Sequence variants of a nanobody designed against RluA

The starting design is a 118-residue nanobody (VHH) that sits against loops of the dual-specificity RNA pseudouridine synthase RluA, using CDR2, CDR3 and part of its framework.

Target sequence: MNNPSPPKFVYRPPMEPYLEVLHVDQDILVVNKPSGLLSVPGKAAEHADCVEQRAQEQFPDARIVHRLDLDTSGVFVLAMNREAHRHLGLQFERRKTSKTYVARVSGVPVTEKGRVTLPLRCDWPNRPKQMVCFEHGKAAHTDWQVMEHDLKTAKLRLIPITGRSHQLRVHLLAIGHPILGDRFYAQGDALTASDRLLLHAQTLTLHHPSNGERVTFTVPCPF

Starting nanobody: QVQLVESGGGLVQAGGSLRLSCAASGSIRSLEGMGWYRQAPGKQRDFLAVIDDDGGAWYADSVKGRFTISRDNAKNTAYLQMNSLKVEDTAVYYCAAESRLRYDDLYWGQGTQVTVSS

A model of the two together, with the target as the first chain:
């Protein structure tokens, strides 16, 4: 494939609200990440503005434990101290969190629900894109369900069992239903149907670091 | 931050071999893929090979069969064994690394010159 790396993007993260805090206590900070804001700082100086930096301006001890894609919106948790950082980091590493996402996709799946188990890896010539690869891909698993649809598009509930980079975007592309507004994987009408990626992290369930109780945070889908 | 330092470049005759090394230092626990690119004068930087932290490797078609990438995780070093070199392989060779915390950006080394003479 003769596809160069994607061109450098112009980084213009949303400024209002600057940081939408949903919950704060001594161990965790939960925010609503907007589409278009990096989770962690990029390498270039102009990519320093990110969720972690914005959070640290108000909460100096806040630290990242996971990431959402640049253009994905939704529930985002940060650790507020070192022990919470270890505790939450381990939960993400061992897949002890539960997550649901919502996406609007091009076309309407012929079934009401399904499972995608296609293995994924980075498409290194075309980074940061990811790809299905049976030969060298790592196991990936997404369950999906139609929530509603019109004649040309569908809104899907997505449950990623694994957390590979761009997993939901590549899995939905692979079943013929690219996410609307996806600058890497959608083309034509699917790409132009929205000026943002229509992918949202709606719920995150985790064990609270201080007492081990399971808690769920929800941000309603904005589309 | 992560620093990458390439070594092993130089002048070699066509048909010969070179082994490039790329040593990583700094905040290296988050590194996943390490790889090699090259850039000839006036051309875009081309992907050559990558090796993941679990040993999975992938090669561009232009070098498959001639180049072998390997990795020593204890030394945080990736190697590119280049055999059957051709004049067309003349370029600056760059090491690149992917961090799971910064997957949108690659870390880059300074580059090492490889010149293949006929």
């Amino acid at each position: 494939m003769n596809n160069p790396s994607p061109p450098k993007f112009v980084y213009r993260p949303p400024m209002e609200p600057y940081l939408e805090v949903l919950h704060v206590d001594q161990d965790i900070l939960v925010v609503n990440k907007p589409s278009g804001l990096l989770s962690v700082p990029g390498k270039a100086a102009e990519h320093a503005d990110c969720v972690e930096q914005r959070a640290q301006e108000q909460f100096p001890d806040a630290r990242i434990v996971h990431r959402l894609d640049l253009d994905t919106s939704g529930v985002f948790v940060l650790a507020m101290n070192r022990e919470a950082h270890r505790h939450l980091g381990l939960q993400f590493e061992r897949r002890k969190t539960s997550k649901t996402y919502v996406a609007r996709v091009s076309g309407v799946p012929v079934t009401e629900k399904g499972r995608v188990t296609l293995p994924l890896r980075c498409d290194w010539p075309n980074r940061p894109k990811q790809m299905v690869c049976f030969e060298h891909g790592k196991a990936a698993h997404t369950d999906w369900q139609v929530m509603e649809h019109d004649l040309k598009t569908a809104k899907l509930r997505l449950i990623p069992i694994t957390g590979r980079s761009h997993q939901l975007r590549v899995h939905l592309l692979a079943i013929g239903h690219p996410i609307l507004g996806d600058r890497f994987y959608a083309q034509g009408d699917a790409l132009t149907a929205s000026d943002r990626l229509l992918l949202h992290a709606q719920t995150l369930t985790l064990h609270h670091p201080s007492n081990g109780e399971r808690v769920t945070f929800t941000v309603p889908c904005p589309f | 931050q992560v620093q990458l330092v390439e070594s092993g470049g130089g002048l070699v005759q066509a048909g010969g071999s070179l082994r490039l090394s790329c040593a990583a230092s700094g905040s290296i626990r988050s590194l996943e893929g390490m790889g090699w690119y090259r850039q000839a004068p006036g051309k875009q930087r081309d992907f050559l090979a990558v090796i993941d932290d679990d040993g999975g490797a992938w090669y561009a078609d232009s070098v498959k069969g001639r180049f072998t990438i390997s990795r020593d995780n204890a030394k945080n070093t990736a190697y590119l064994q280049m055999n059957s070199l051709k004049v067309e392989d003349t370029a600056v060779y760059y090491c690149a690394a992917e961090s799971r915390l910064r997957y949108d950006d690659l870390y880059w080394g300074q580059g090492t010159q490889v010149t293949v003479s006929s």

Numbering is sequential along each chain and follows no antibody scheme. Binder Y37, F47, V50, W58, E98 and L106 gather around target W124. In CDR2, D53 and D54 form salt bridges with target K138. In CDR3, E98 pairs with target R127, while R102, D105 and Y107 meet the target's P41–K43 loop. All structures and outcomes here are computed, and none is confirmed by experiment. Each variant is made from and compared with the parent sequence, the best design up to that point.

1. Against the target, W58→E with R102→G and Y103→D makes for an essentially unchanged binder in the prediction. Position 58 trades broad aromatic packing for a salt bridge with target R121. G102 gives up target P41 for a backbone hydrogen bond to R67, and D103 exchanges a backbone bond to target R127 for contact with L38. Gains and losses may cancel, and the parent sequence is kept.

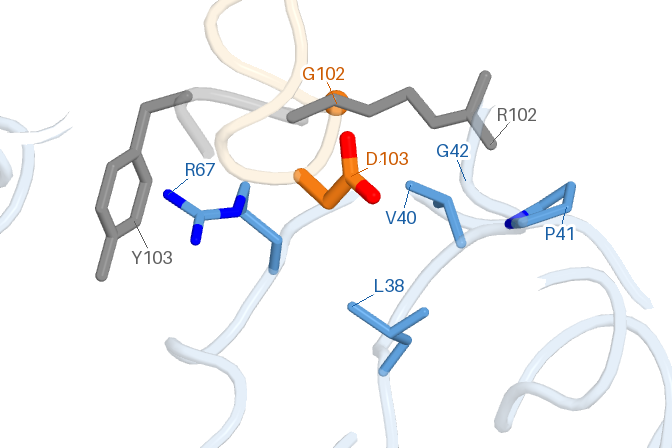
Y103→D and R102→G near target L38, P41 and R67, with the old binder overlaid on the new pose, old side chains gray, new ones orange and target residues blue. Only one of the repeated predictions is pictured each time, with dashes for its possible hydrogen bonds; a bond that most other predictions lack is treated as absent in the text.

2. The set R100→T, L101→M and D104→A within CDR3 is predicted to disfavor binding. Positions 100 and 101 only graze the target before and after. A104 gains packing against target P128 and a backbone hydrogen bond to R127, but binder R102 and Y103 lose their bonds to target P41 and R127, respectively. Those losses may outweigh the gains, and the mutations are dropped.

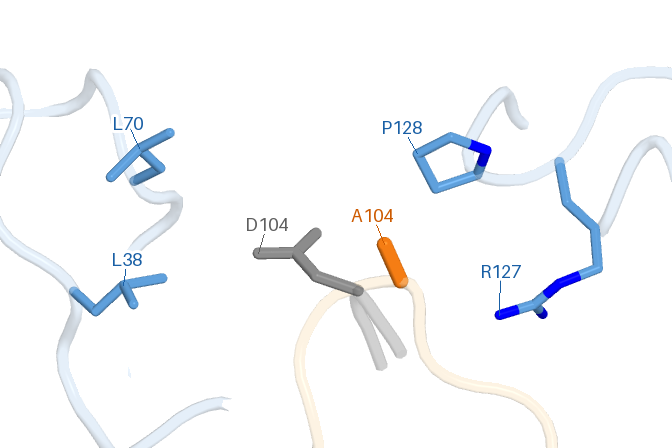
D104→A beside target L38, L70, R127 and P128.

3. Versus the parent sequence, the variant with G33→T, D53→S and D54→R is predicted to bind far worse. It cannot be placed reliably, so its contacts are unknown. Both aspartates pair with target K138 in the parent, and removing them while adding a positive charge plausibly turns attraction into repulsion, although T33 may contribute. The parent sequence stands.

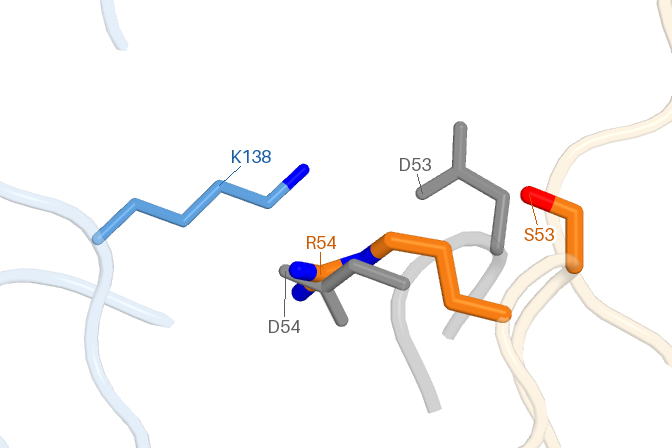
D54→R and D53→S with target K138.

4. For A57→T, W58→E and E98→F together, the computed affinity is far lower than that of the parent sequence. No dependable binding orientation emerges, and the variant is discarded. The mutations remove both the tryptophan lying against target W124 and P125 and the glutamate paired with target R127. Since variant 1 tolerates E58, the bulky F98 is a suspect, though it is never tested alone.

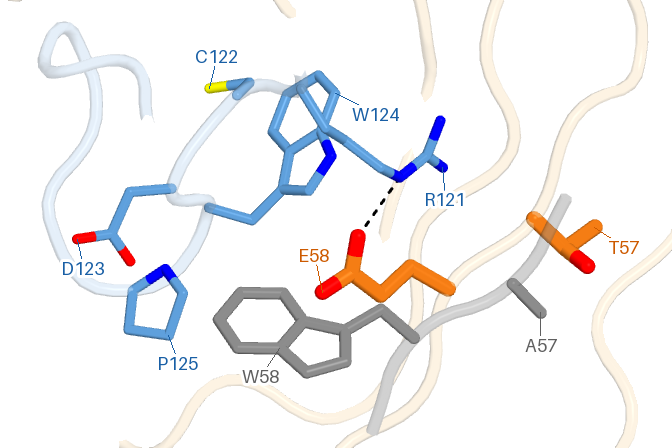
W58→E and A57→T beside target R121 through P125.

5. Combining G33→R, S99→Y and L101→I makes for a far worse predicted binder. The original residues touch the target lightly at most, and the new complex is too uncertain for its contacts to explain the result. Arginine at CDR1 position 33 may be too large for the space beside target W124. None of these mutations is kept.

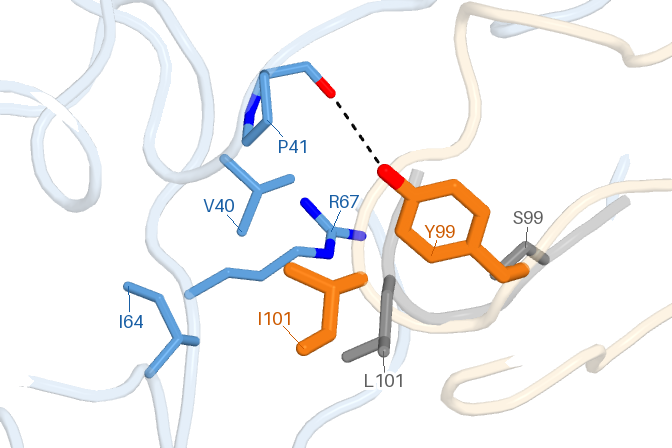
L101→I and S99→Y with target V40, P41, I64 and R67.

6. Introducing G33→P, W58→Y and L101→F into the binding region has a roughly neutral influence on modelled binding. P33 rests against target W124 and F101 reaches target I64 and V65, while Y58 retains only R121 among the tryptophan's target partners. The nanobody shifts, gaining a salt bridge from its D52 to target K138 but losing CDR3 hydrogen bonds to target P41 and R127. The parent sequence is retained.

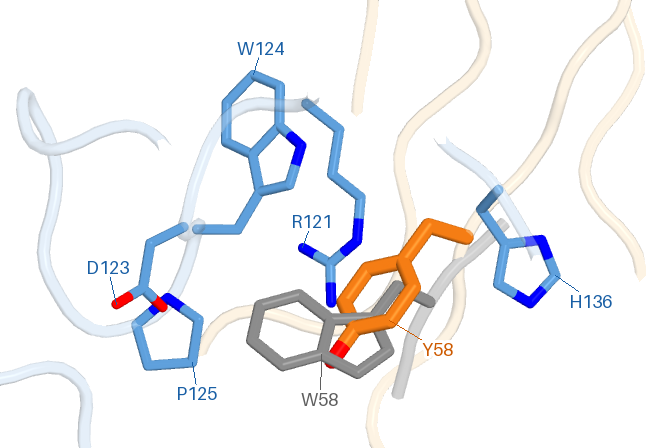
W58→Y among target R121, W124, P125 and H136.

7. Relative to the parent sequence, the G33→A, A57→T and W58→Y variant is expected to bind better. A33 packs against target W124, which glycine only brushes, and Y58 hydrogen-bonds to target R121 while still touching W124. T57 remains marginal. The pose moves, pairing binder D52 with target K138 and bringing binder Y103 against target F9 and L38. A methyl group may suit the gap at 33, but no mutation is isolated. This variant becomes the parent sequence.

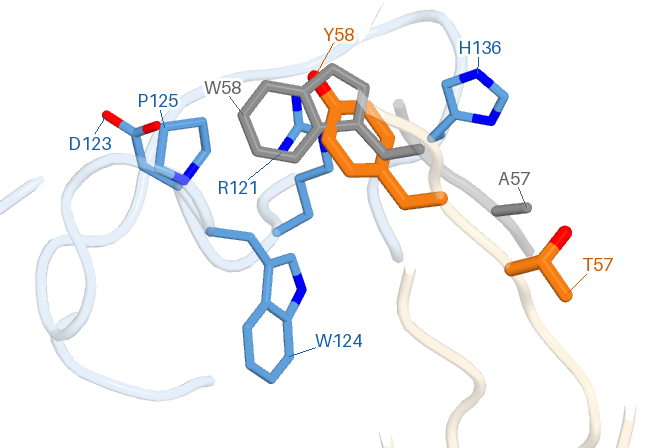
W58→Y and A57→T near target R121, W124 and H136.

8. With D54→G, L101→Q and L106→N, predicted affinity is far lower than the parent's. G54 forfeits the salt bridge to target K138, and Q101 remains peripheral. N106 hydrogen-bonds to target K43 and R127 but lacks leucine's packing against R127, and other CDR3 packing on target K43 and P128 disappears as the pose changes. The polar gains apparently cannot replace the lost charge pairing and packing. The variant is set aside.

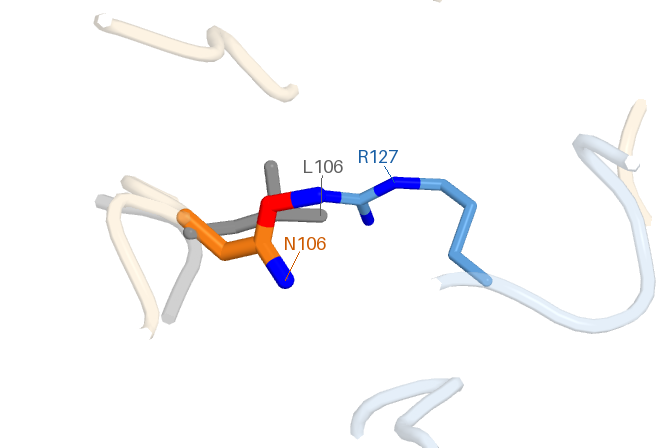
L106→N next to target R127.

9. Against RluA, S30→R with E98→T and R102→N makes for a worse modelled binder. R30 finds no stable partner, T98 exchanges the salt bridge to target R127 for packing on W124, and position 102 moves from target G42 and K43 to V40. In the shifted complex, binder Y103 loses its hold on target F9, L38 and P41, which may account for the decline. The parent sequence is unchanged.

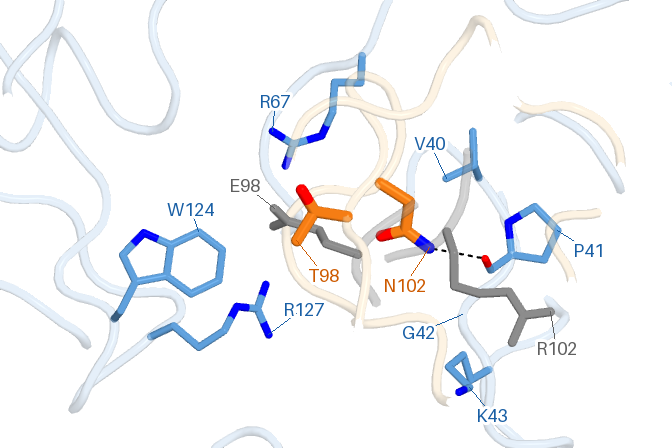
R102→N and E98→T with target V40 through K43, W124 and R127.

10. Placing E98→T, S99→L and L101→F within CDR3 is computed to favor binding. T98 again leaves target R127 for W124, and L99 makes no lasting contact. F101 lies against target I64, V65 and H66, whereas leucine only skims V40 and P41. Binder L106 and Y107 engage target K43 as binder R102 releases it. The ring's larger nonpolar surface is a plausible contributor, although F101 brings no net gain in variant 6. All three mutations are carried forward.

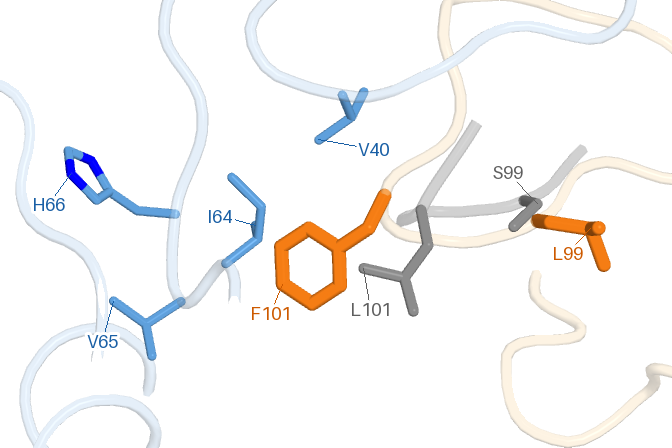
L101→F and S99→L with target V40, I64, V65 and H66.

11. Versus the parent sequence, the Y58→H, L106→I and Y107→Q variant binds far worse in the prediction. H58 still hydrogen-bonds to target R121 but leaves H136. Target K43 loses its hydrogen bonds with binder positions 105 and 106, along with the packing of the ring at 107. Release of this lysine is a likely cause, and the mutations are not kept.

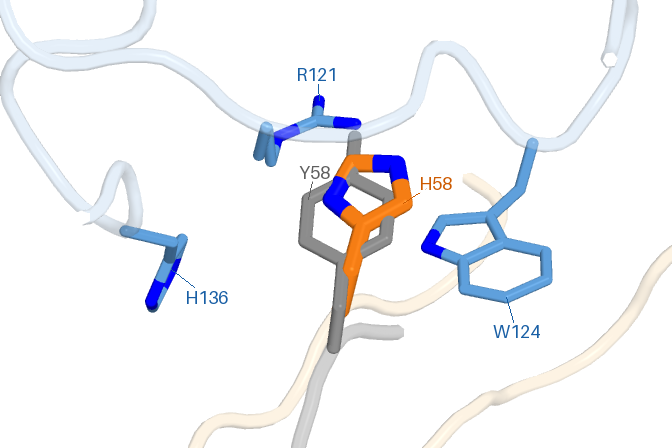
Y58→H beside target R121, W124 and H136.

12. For G56→D, R102→N and D104→N, the expected affinity is higher than that of the parent sequence. D56 adds a salt bridge to target K138 where glycine has no steady contact. N102 rests on target V40 and hydrogen-bonds to the P41 backbone. N104 loses the salt bridge to target R67 and most other contact, but binder F101 spreads onto target V40 and R67, and binder Y103 regains its backbone bond to target R127. Because N102 also occurs in variant 9, any benefit from it probably depends on context. This variant becomes the parent sequence.

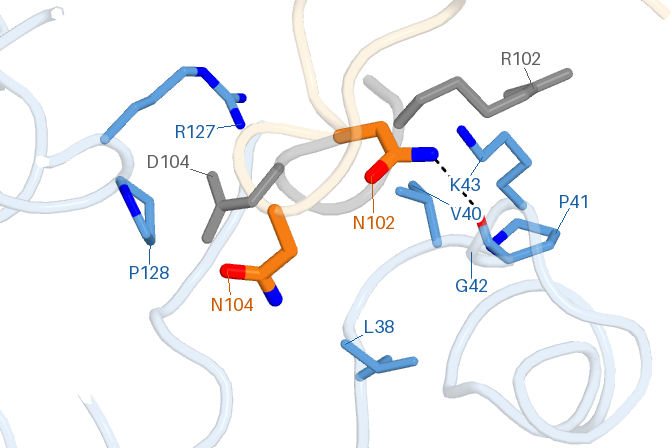
R102→N and D104→N among target V40, P41, R127 and P128.

13. Together, Y58→E, F101→W and Y103→P make for a worse predicted binder. The pose shifts, and E58 forms a salt bridge with target R121 but leaves H136. W101 keeps most of the phenylalanine's contacts, except target V40. P103 lacks the tyrosine's hydrogen bond to target D69 and its packing on P128 and H166, so the missing ring and hydroxyl may matter. The parent sequence stays.

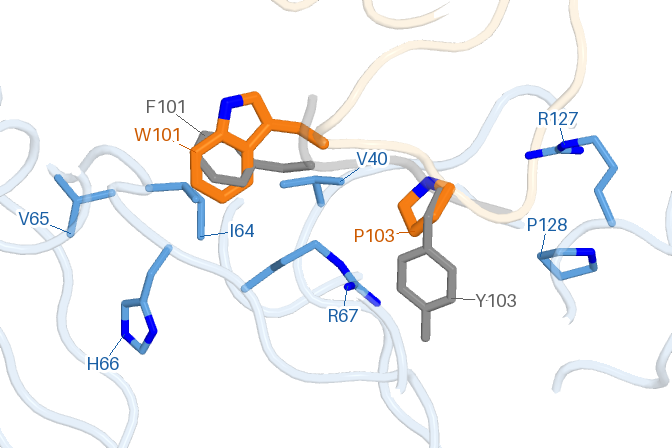
F101→W and Y103→P with target V40, I64 through R67, R127 and P128.

14. The set Y58→E, N102→G and Y103→D within the binding region is predicted to disfavor binding strongly. E58 pairs with target R121, while G102 lets go of target V40 and P41. D103 bridges to target R67 but sits near the like-charged D69, formerly the tyrosine's hydrogen-bond partner. The same three residues are roughly neutral in variant 1, suggesting that the present parent has more to lose at these positions. The variant is discarded.

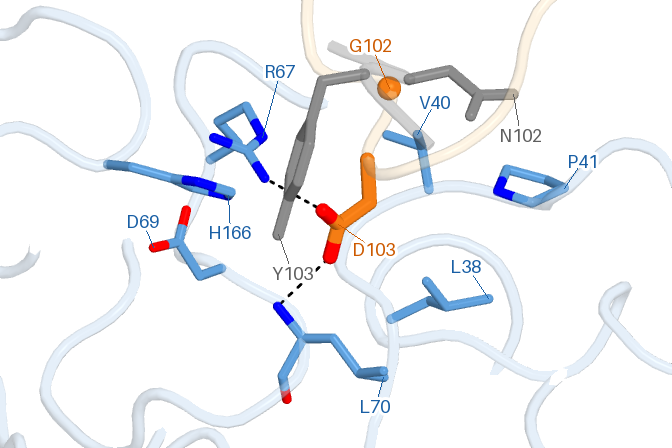
Y103→D and N102→G near target V40, P41, R67, D69 and L70.

The best design overall is variant 12, which carries G33→A, G56→D, A57→T, W58→Y, E98→T, S99→L, L101→F, R102→N and D104→N. It is predicted to bind far better than the starting design, with moderate confidence in the modelled interface.

Final nanobody: QVQLVESGGGLVQAGGSLRLSCAASGSIRSLEAMGWYRQAPGKQRDFLAVIDDDGDTYYADSVKGRFTISRDNAKNTAYLQMNSLKVEDTAVYYCAATLRFNYNDLYWGQGTQVTVSS

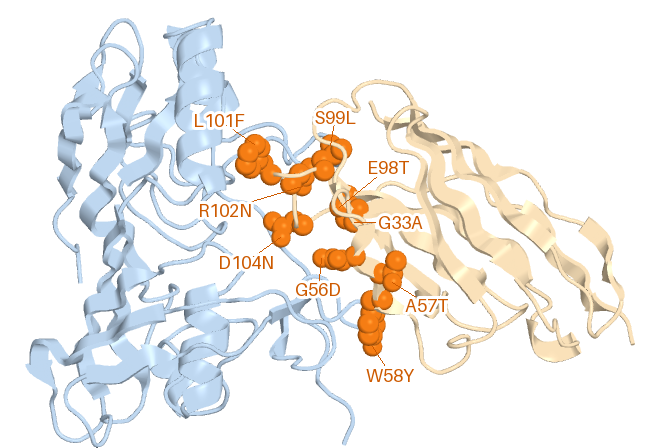
The final complex, with the target pale blue, the binder pale orange and side chains that differ from the start as orange spheres.

The predictions favor compact or nonpolar side chains around target W124, supplied by binder A33, F47, V50 and T98, and an acidic CDR2, with D52, D54 and D56 facing target K138. Binder Y58 offers target R121 both packing and a hydrogen bond. In CDR3 they favor an aromatic F101 over target V40 and I64–R67, a small polar N102 beside target P41, and Y103, which packs on target R67, P128 and H166 and hydrogen-bonds to D69. Binder D105, L106 and Y107 hold target K43, with the leucine also lying against target R127.

The predictions disfavor variants that strip acid from CDR2, put bulky residues at 33 or 98, replace L106 or Y107, or exchange a well-seated Y103 for proline or aspartate. A new salt bridge is no assurance of better predicted binding, as no variant containing E58 improves on its parent. Since every mutation arrives with others, these preferences for single positions remain inferences.